Engineer: The target is a DUF1934 domain-containing protein from Oscillospiraceae: MEERYIITVIGKQTVDGESDKIEVFTAGDMTVEDGRITITYPEYPEDRPELKTETTVTLENGVLSIDRQGEMSSHLILEKGKRHECLYNTPMGQMFIGIFTDDIKVDLDEHGGAITAAYQLDFNRTVVSYNEFYISVKEK

The starting minibinder is: SREEILRALREAMEPLSERLAVLQERAERGEASPEDEEEIERIKGMLAYLAIKYDFVLRMAQRRRRQ

Predicted starting complex, target first:
């Protein structure tokens, strides 16, 4: 709705021993209702702004969900010490990717803060990547 | 360039997706051999690997727009 917050996202991914990082700095929003925190923000492709991605990060009862809707779509479920199967919808079709969450740290309330998570992505239980996710929220 | 990487990943995924579709249709007709089933799983693994990389590279592109 209104973009009342500044959102910073840092993602790290390691595949075959090689690491890459992304950084997102954008405006977004956050709501807190009944123990559920919801953060929303858009991402725009450099050369195709009409193909924006809407990202929703939800934290409830120790479960962190990351929903991305755009050229690719996915709904990642991160729960410390557990594996979830997540559906990836790509231009080339659907596939199931496993996600095992090593850790989630939360220091966030209705005024802002941060969440970090460390997790692994696998196919058929063979690890493909190691990932770190950081998101911070600051009032404008 | 990032767009060149995305293009290369799509080009790698496309023939795998086409082959997978042929094999899956064969399996739906009850005509898949054990070798076909092994190839299906191998292709799914390759597509998963490529899709995980594609998703991450796509996010890198969006970072640059905000600068």
């Amino acid at each position: 709705m209104e973009e009342r917050y500044i959102i910073t996202v840092i993602g790290k991914q390691t595949v075959d021993g090689e690491s890459d990082k992304i950084e997102v700095f954008t405006a977004g929003d956050m709501t807190v209702e009944d123990g559920r925190i919801t953060i929303t923000y858009p991402e725009y492709p450099e050369d195709r702004p009409e193909l924006k991605t809407e990202t929703t990060v939800t934290l409830e009862n120790g479960v962190l969900s990351i929903d991305r809707q755009g050229e690719m779509s996915s709904h990642l479920i991160l729960e410390k010490g557990k594996r979830h199967e997540c559906l990836y919808n790509t231009p080339m079709g659907q596939m199931f990717i496993g996600i095992f969450t090593d850790d989630i740290k939360v220091d966030l309330d209705e005024h802002g803060g941060a969440i970090t998570a460390a997790y692994q992505l696998d196919f058929n239980r063979t690890v493909v990547s190691y990932n770190e996710f950081y998101i911070s929220v600051k009032e404008k | 360039s990032r767009e060149e990487i995305l293009r290369a990943l799509r080009e790698a995924m496309e023939p795998l997706s086409e082959r997978l579709a042929v094999l899956q249709e064969r399996a739906e007709r009850g005509e898949a051999s054990p070798e076909d089933e092994e190839e299906i799983e191998r292709i799914k693994g390759m597509l998963a690997y490529l899709a995980i990389k594609y998703d991450f590279v796509l996010r890198m592109a969006q970072r640059r727009r905000r600068q």

Where does it sit?

Analyst: The binder's second helix lies against target strands carrying I22, M95, I97, L121, F123 and V128, while its first helix meets the target's M92 loop. Its tail runs near target E43 to P45. These structures, and every gain, loss or tie, are computed rather than measured.

Engineer: Is Y49->W/R64->E beneficial, detrimental or neutral?

Analyst: Detrimental, by prediction. On the second helix, tryptophan keeps target V15 and reaches V128, but loses tyrosine's hydrogen bond to D16, which may matter. Tail position 64 makes no lasting contact either way.

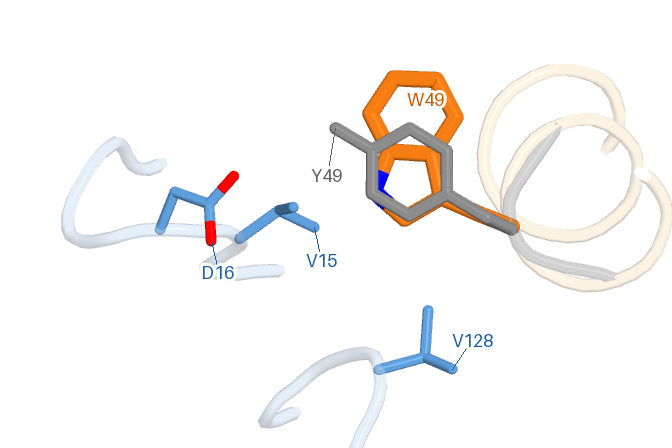
Y49->W beside target V15, D16 and V128, with the old side chain gray, the new orange and the target's residues blue. Throughout, dashed lines are the polar contacts of just the one model drawn; a bond that most other predictions lack is treated as absent in the text.

Engineer: Should E41->F/A48->D go into affinity maturation?

Analyst: No, it is predicted to undermine binding severely, leaving no reliable placement. Binder E41 only grazes the target, but A48 rests against target F123. Burying a charge beside that ring is a plausible cause.

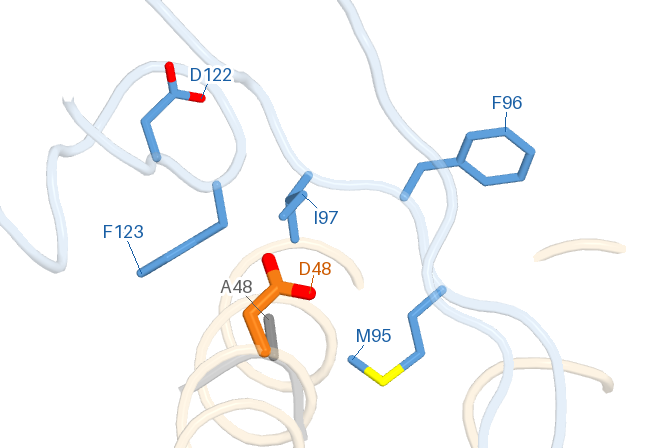
A48->D near target M95, I97 and F123.

Engineer: Imagine the best design so far with I52->V/D55->E/Q62->A. How does affinity compare?

Analyst: Predicted affinity is lower. Valine, a carbon shorter, keeps target L121 and V128 but loses I97. Alanine gives up glutamine's contacts with target E43 to P45. Binder E55 adds target Y88 and a hydrogen bond to S74, apparently without compensating.

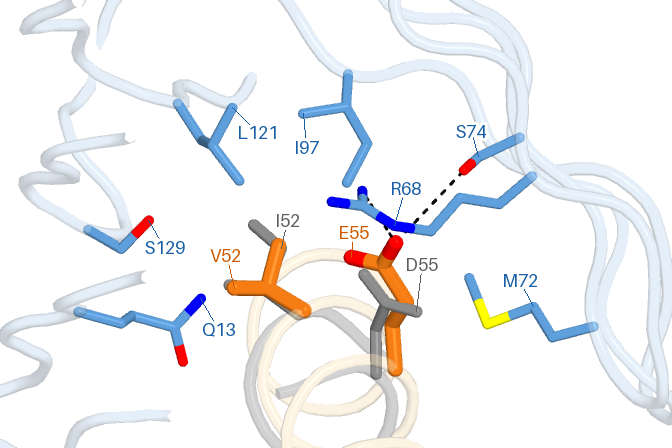
I52->V/D55->E among target M72, S74, I97 and L121.

Engineer: Which label fits E3->R/S17->R/F56->Y?

Analyst: Strongly detrimental in the prediction, with no dependable pose. In the best design so far, binder E3 is near target D47, S17 touches M92, and F56 nestles among G11 to Q13 and D20 to I22. An added hydroxyl might not fit there, though either arginine could contribute.

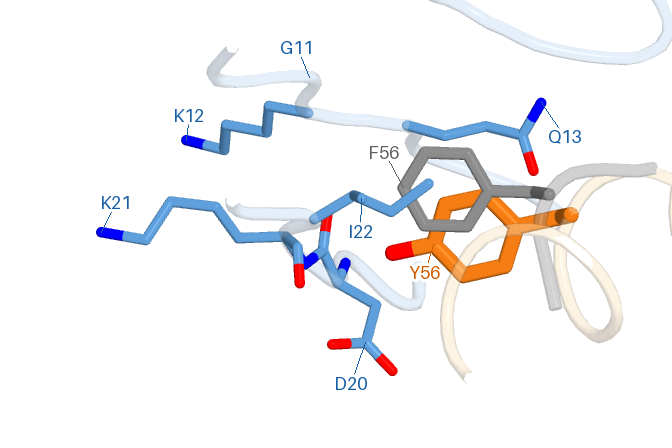
F56->Y between target G11 to Q13 and D20 to I22.

Engineer: Is F56->Y/L58->M/R66->K worth taking forward?

Analyst: No, modelled binding suffers badly and the placement is again uncertain. Binder L58 ordinarily touches target E71, and R66 has no regular partner. Two failures sharing tyrosine 56 cast suspicion on it without isolating it.

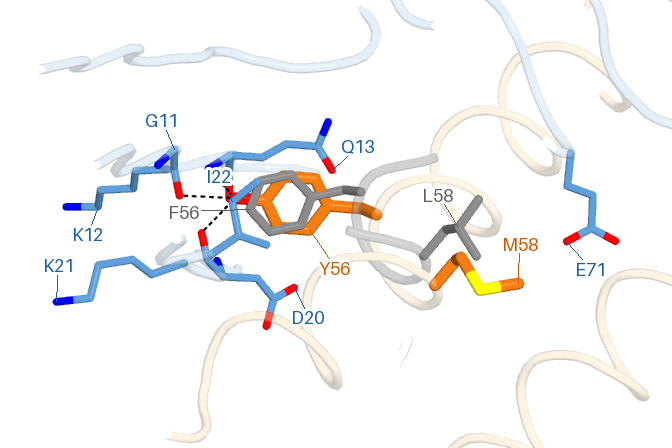
F56->Y/L58->M with target Q13, I22 and E71.

Engineer: How would a version with I52->V/R65->A compare?

Analyst: Much lower predicted affinity, with no trustworthy pose. Binder I52 sits against target I97, L121 and V128, while R65 only brushes E46. Trimming the hydrophobic contact may hurt, but hardly explains a loss this large.

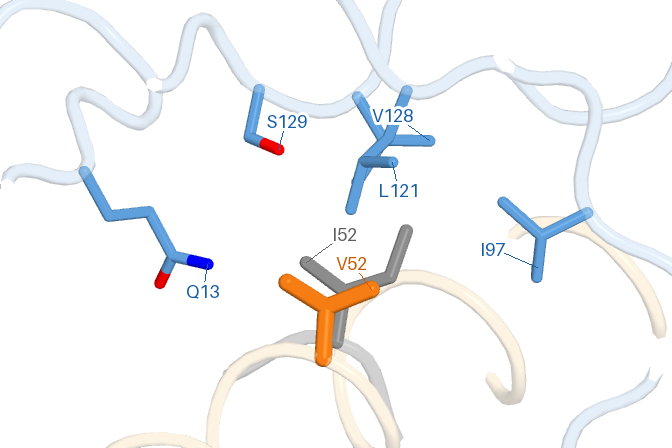
I52->V near target I97, L121 and V128.

Engineer: How would you label I52->V/L58->H/A61->D?

Analyst: Detrimental, as computed. Valine again loses target I97. Histidine hydrogen-bonds to target E71, but binder Y54 loses its own bond there, so this looks like a trade. Aspartate 61 finds no partner, perhaps repelled by target E46.

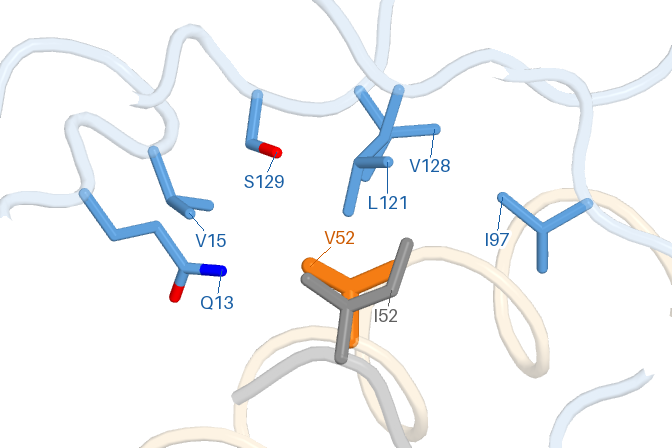
I52->V with target I97, L121 and V128.

Engineer: Does Y54->M/D55->I belong in the maturation round?

Analyst: No, it is expected to weaken binding. Methionine swaps tyrosine's contacts with target E71 and M72 for M92, and isoleucine adds Y88 and M95. Binder Y49 also loses its bond to target D16. The added hydrophobic contact seemingly cannot repay the lost hydrogen bonds.

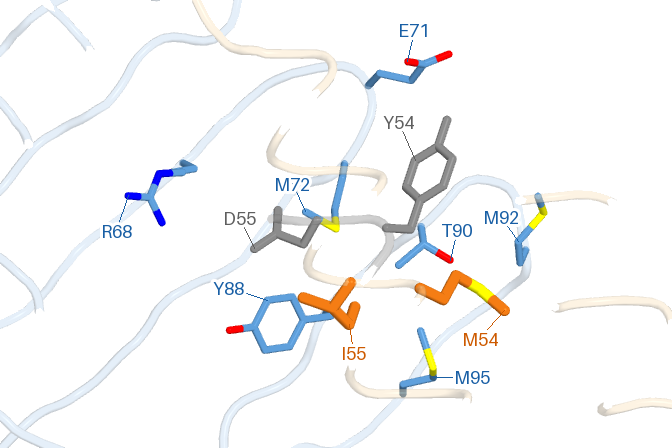
Y54->M/D55->I among target E71, M72, Y88, M92 and M95.

Engineer: Suppose only G45->K/I52->V differs. What happens to affinity?

Analyst: It falls in the model. Lysine, on the second helix, merely skims target F123 and T126, while valine leaves I97 uncovered. Binder Y49 and Y54 also lose their hydrogen bonds.

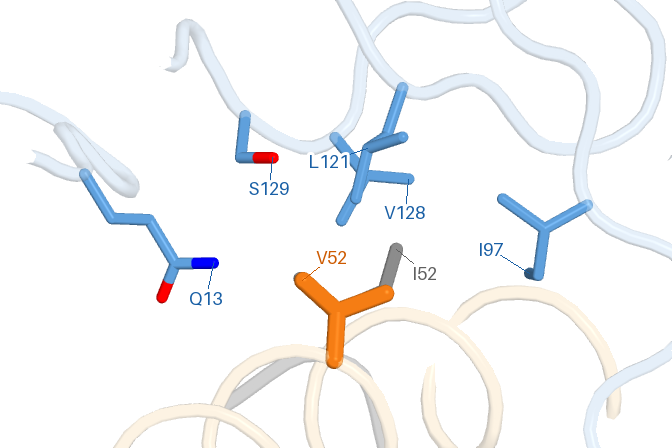
I52->V facing target I97, L121 and V128.

Engineer: What label does R10->Y/S17->G/R66->S get?

Analyst: Beneficial, by prediction, so it becomes the best design so far. On the first helix, arginine hardly reaches target E71, whereas tyrosine lies against P91 and M92, nonpolar partners that suit a ring. Glycine eases away from target M92, and position 66 stays free. Binder Q62 also gains a hydrogen bond to target Y44's backbone. Tyrosine is a plausible contributor, but is never tested alone.

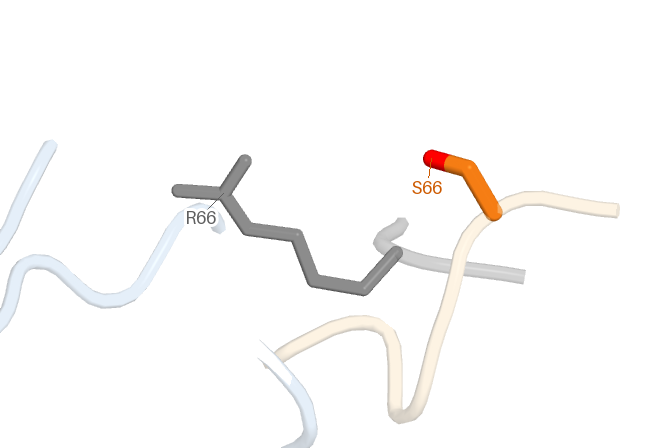
R66->S, with the old binder laid onto the new pose and no target residue close enough to draw.

Engineer: Should E3->R/D55->E be added?

Analyst: Optional; predicted binding is about unchanged. Arginine turns a like-charge pairing with target D47 into a salt bridge, perhaps too exposed to matter. Either acid at binder position 55 touches target M72 and Y88.

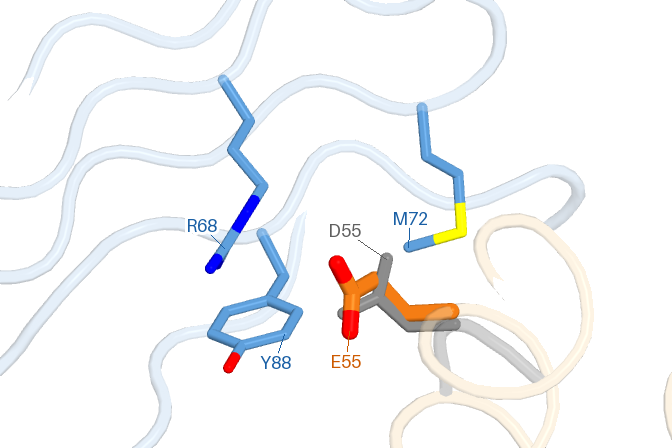
D55->E beside target R68, M72 and Y88.

Engineer: Picture G45->Y/K53->L/A61->L instead. How does it compare?

Analyst: Comparable predicted affinity. Tyrosine spreads over target F123, T126 and V128, and leucine 53 keeps lysine's contact with V15. However, position 61 loses its backbone bond to target E46, and binder R2 its salt bridge to D47. Gains and losses may cancel.

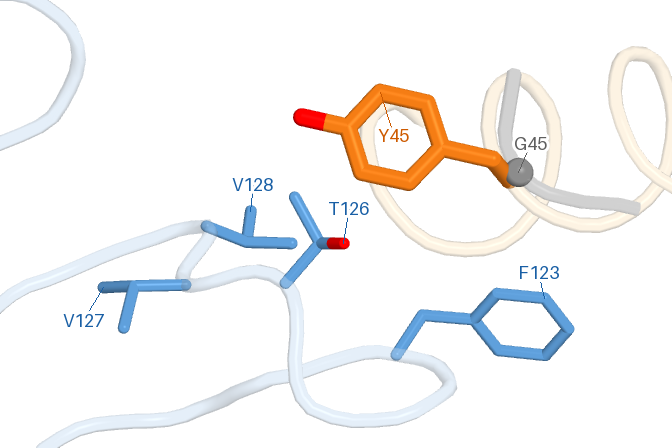
G45->Y near target F123, T126 and V128.

Engineer: Beneficial, detrimental or neutral for A48->V/I52->V?

Analyst: Strongly beneficial in the prediction, making this the best design so far. Valine 48 extends alanine's contact with target F123 to M95 and I97. Valine 52 releases I97, keeps L121 and V128, and gains Y88, to which binder A51's backbone now hydrogen-bonds.

The positions are a helical turn apart, so the larger residue may fill space the smaller one vacates. Earlier variants with valine 52 all had alanine 48, which fits that reading, though they also lacked the first-helix edits. Neither valine is tested alone.

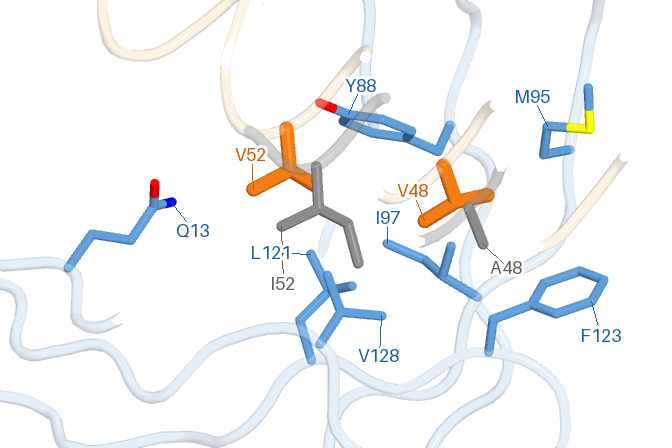
A48->V/I52->V among target Y88, M95, I97, L121, F123 and V128.

Engineer: Would you mature it with D55->E/M60->L/Q62->A?

Analyst: That is optional, as computed binding holds level. The longer acid forms a salt bridge with target R68 and a hydrogen bond to Y88. Leucine keeps target I22 but drops D20, and alanine forfeits hydrogen bonds to E43 and Y44, possibly offsetting the gain.

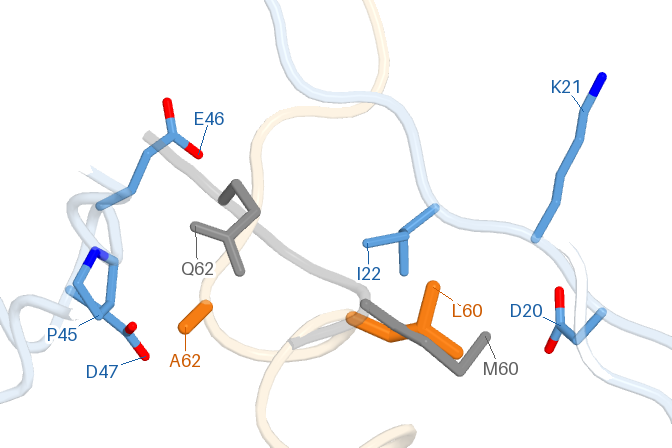
M60->L/Q62->A near target D20, I22 and P45, with the old binder laid onto the new pose.

Engineer: And affinity with just M60->L/R63->V?

Analyst: Roughly the same in the model. Leucine again retains target I22. In the tail, valine loses target P49 but preserves the backbone-to-backbone bond with Y44, which needs no arginine side chain.

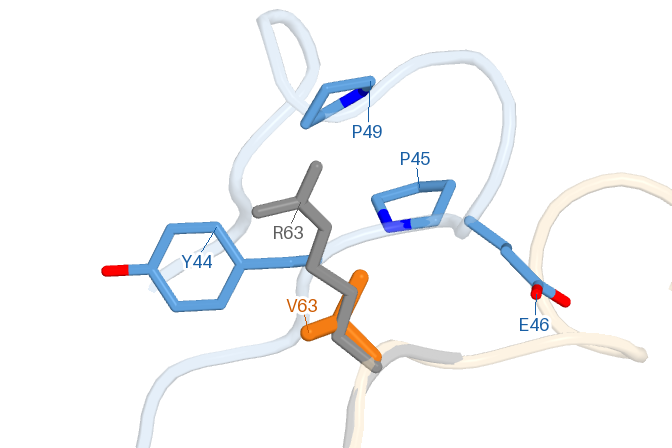
R63->V near target Y44 and P49.

Engineer: Which label suits A21->G/D55->E/R65->A?

Analyst: Neutral, as predicted. Position 21 is off the interface, and glutamate again bonds to target Y88. Binder R65 has by now acquired a salt bridge to target E3 and backbone bonds with F25 to A27, yet alanine keeps only a T26 contact. Those tail contacts may be worth less than they appear.

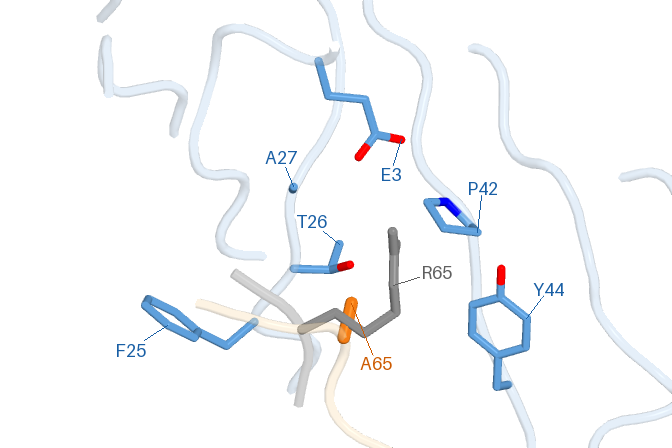
R65->A near target E3, F25, T26 and A27.

Engineer: Should E41->T/Y49->H/F56->V go forward?

Analyst: Optional; expected binding changes little. Position 41 stays peripheral, and histidine preserves the hydrogen bond to target D16. Valine keeps only target Q13 and D20 from the ring's contacts, while binder K53 gains a salt bridge to D16. Position 56 may tolerate shrinking better than enlarging.

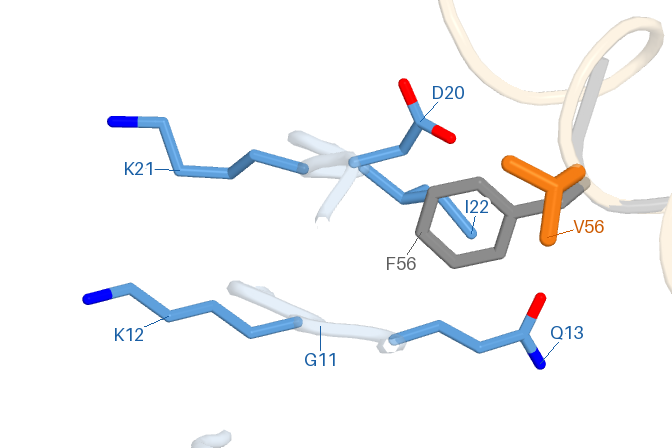
F56->V near target Q13, D20 and I22.

Engineer: Imagine M13->S/V52->L/Q62->R. Where does affinity land?

Analyst: Far lower, by prediction. Serine loses target P91, and binder Y10 and E14 come away from M92. Arginine loses glutamine's bonds to target E43 and Y44, although alanine there was tolerated in this background. Leucine keeps valine's partners but might crowd them. The blame cannot be separated.

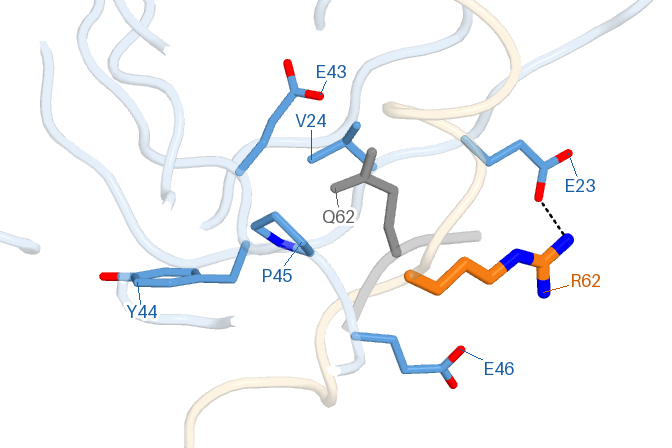
Q62->R near target E23, V24, E43 and Y44.

Engineer: Which design is best overall?

Analyst: The one carrying R10->Y/S17->G/A48->V/I52->V/R66->S, predicted to bind far better than the start, with a confidently modelled interface: SREEILRALYEAMEPLGERLAVLQERAERGEASPEDEEEIERIKGMLVYLAVKYDFVLRMAQRRRSQ

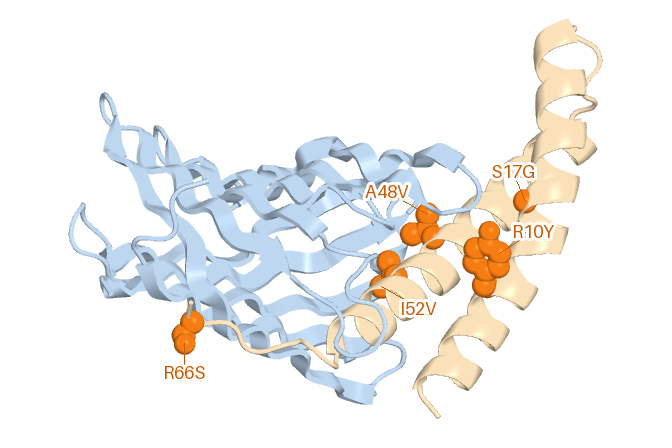
The whole final complex, with the target pale blue, the binder pale orange and side chains differing from the start as orange spheres.

Engineer: What does this target want from a binder?

Analyst: The predictions favor compact hydrophobic residues at binder positions 48 and 52, chosen as a pair to cover target Y88, M95, I97, L121, F123 and V128. They favor tyrosine 10 and methionine 13 against target P91 and M92, a side chain at 49 that hydrogen-bonds to D16, and tyrosine 54 and an acid at 55 beside M72. Position 56 suits phenylalanine and tolerates valine, while the tail accepts several substitutions.

With the caveat that these edits all came in groups, the predictions argue against aspartate at 48, tryptophan at 49, tyrosine at 56, valine at 52 while 48 remains alanine, and serine 13 combined with leucine 52 and arginine 62.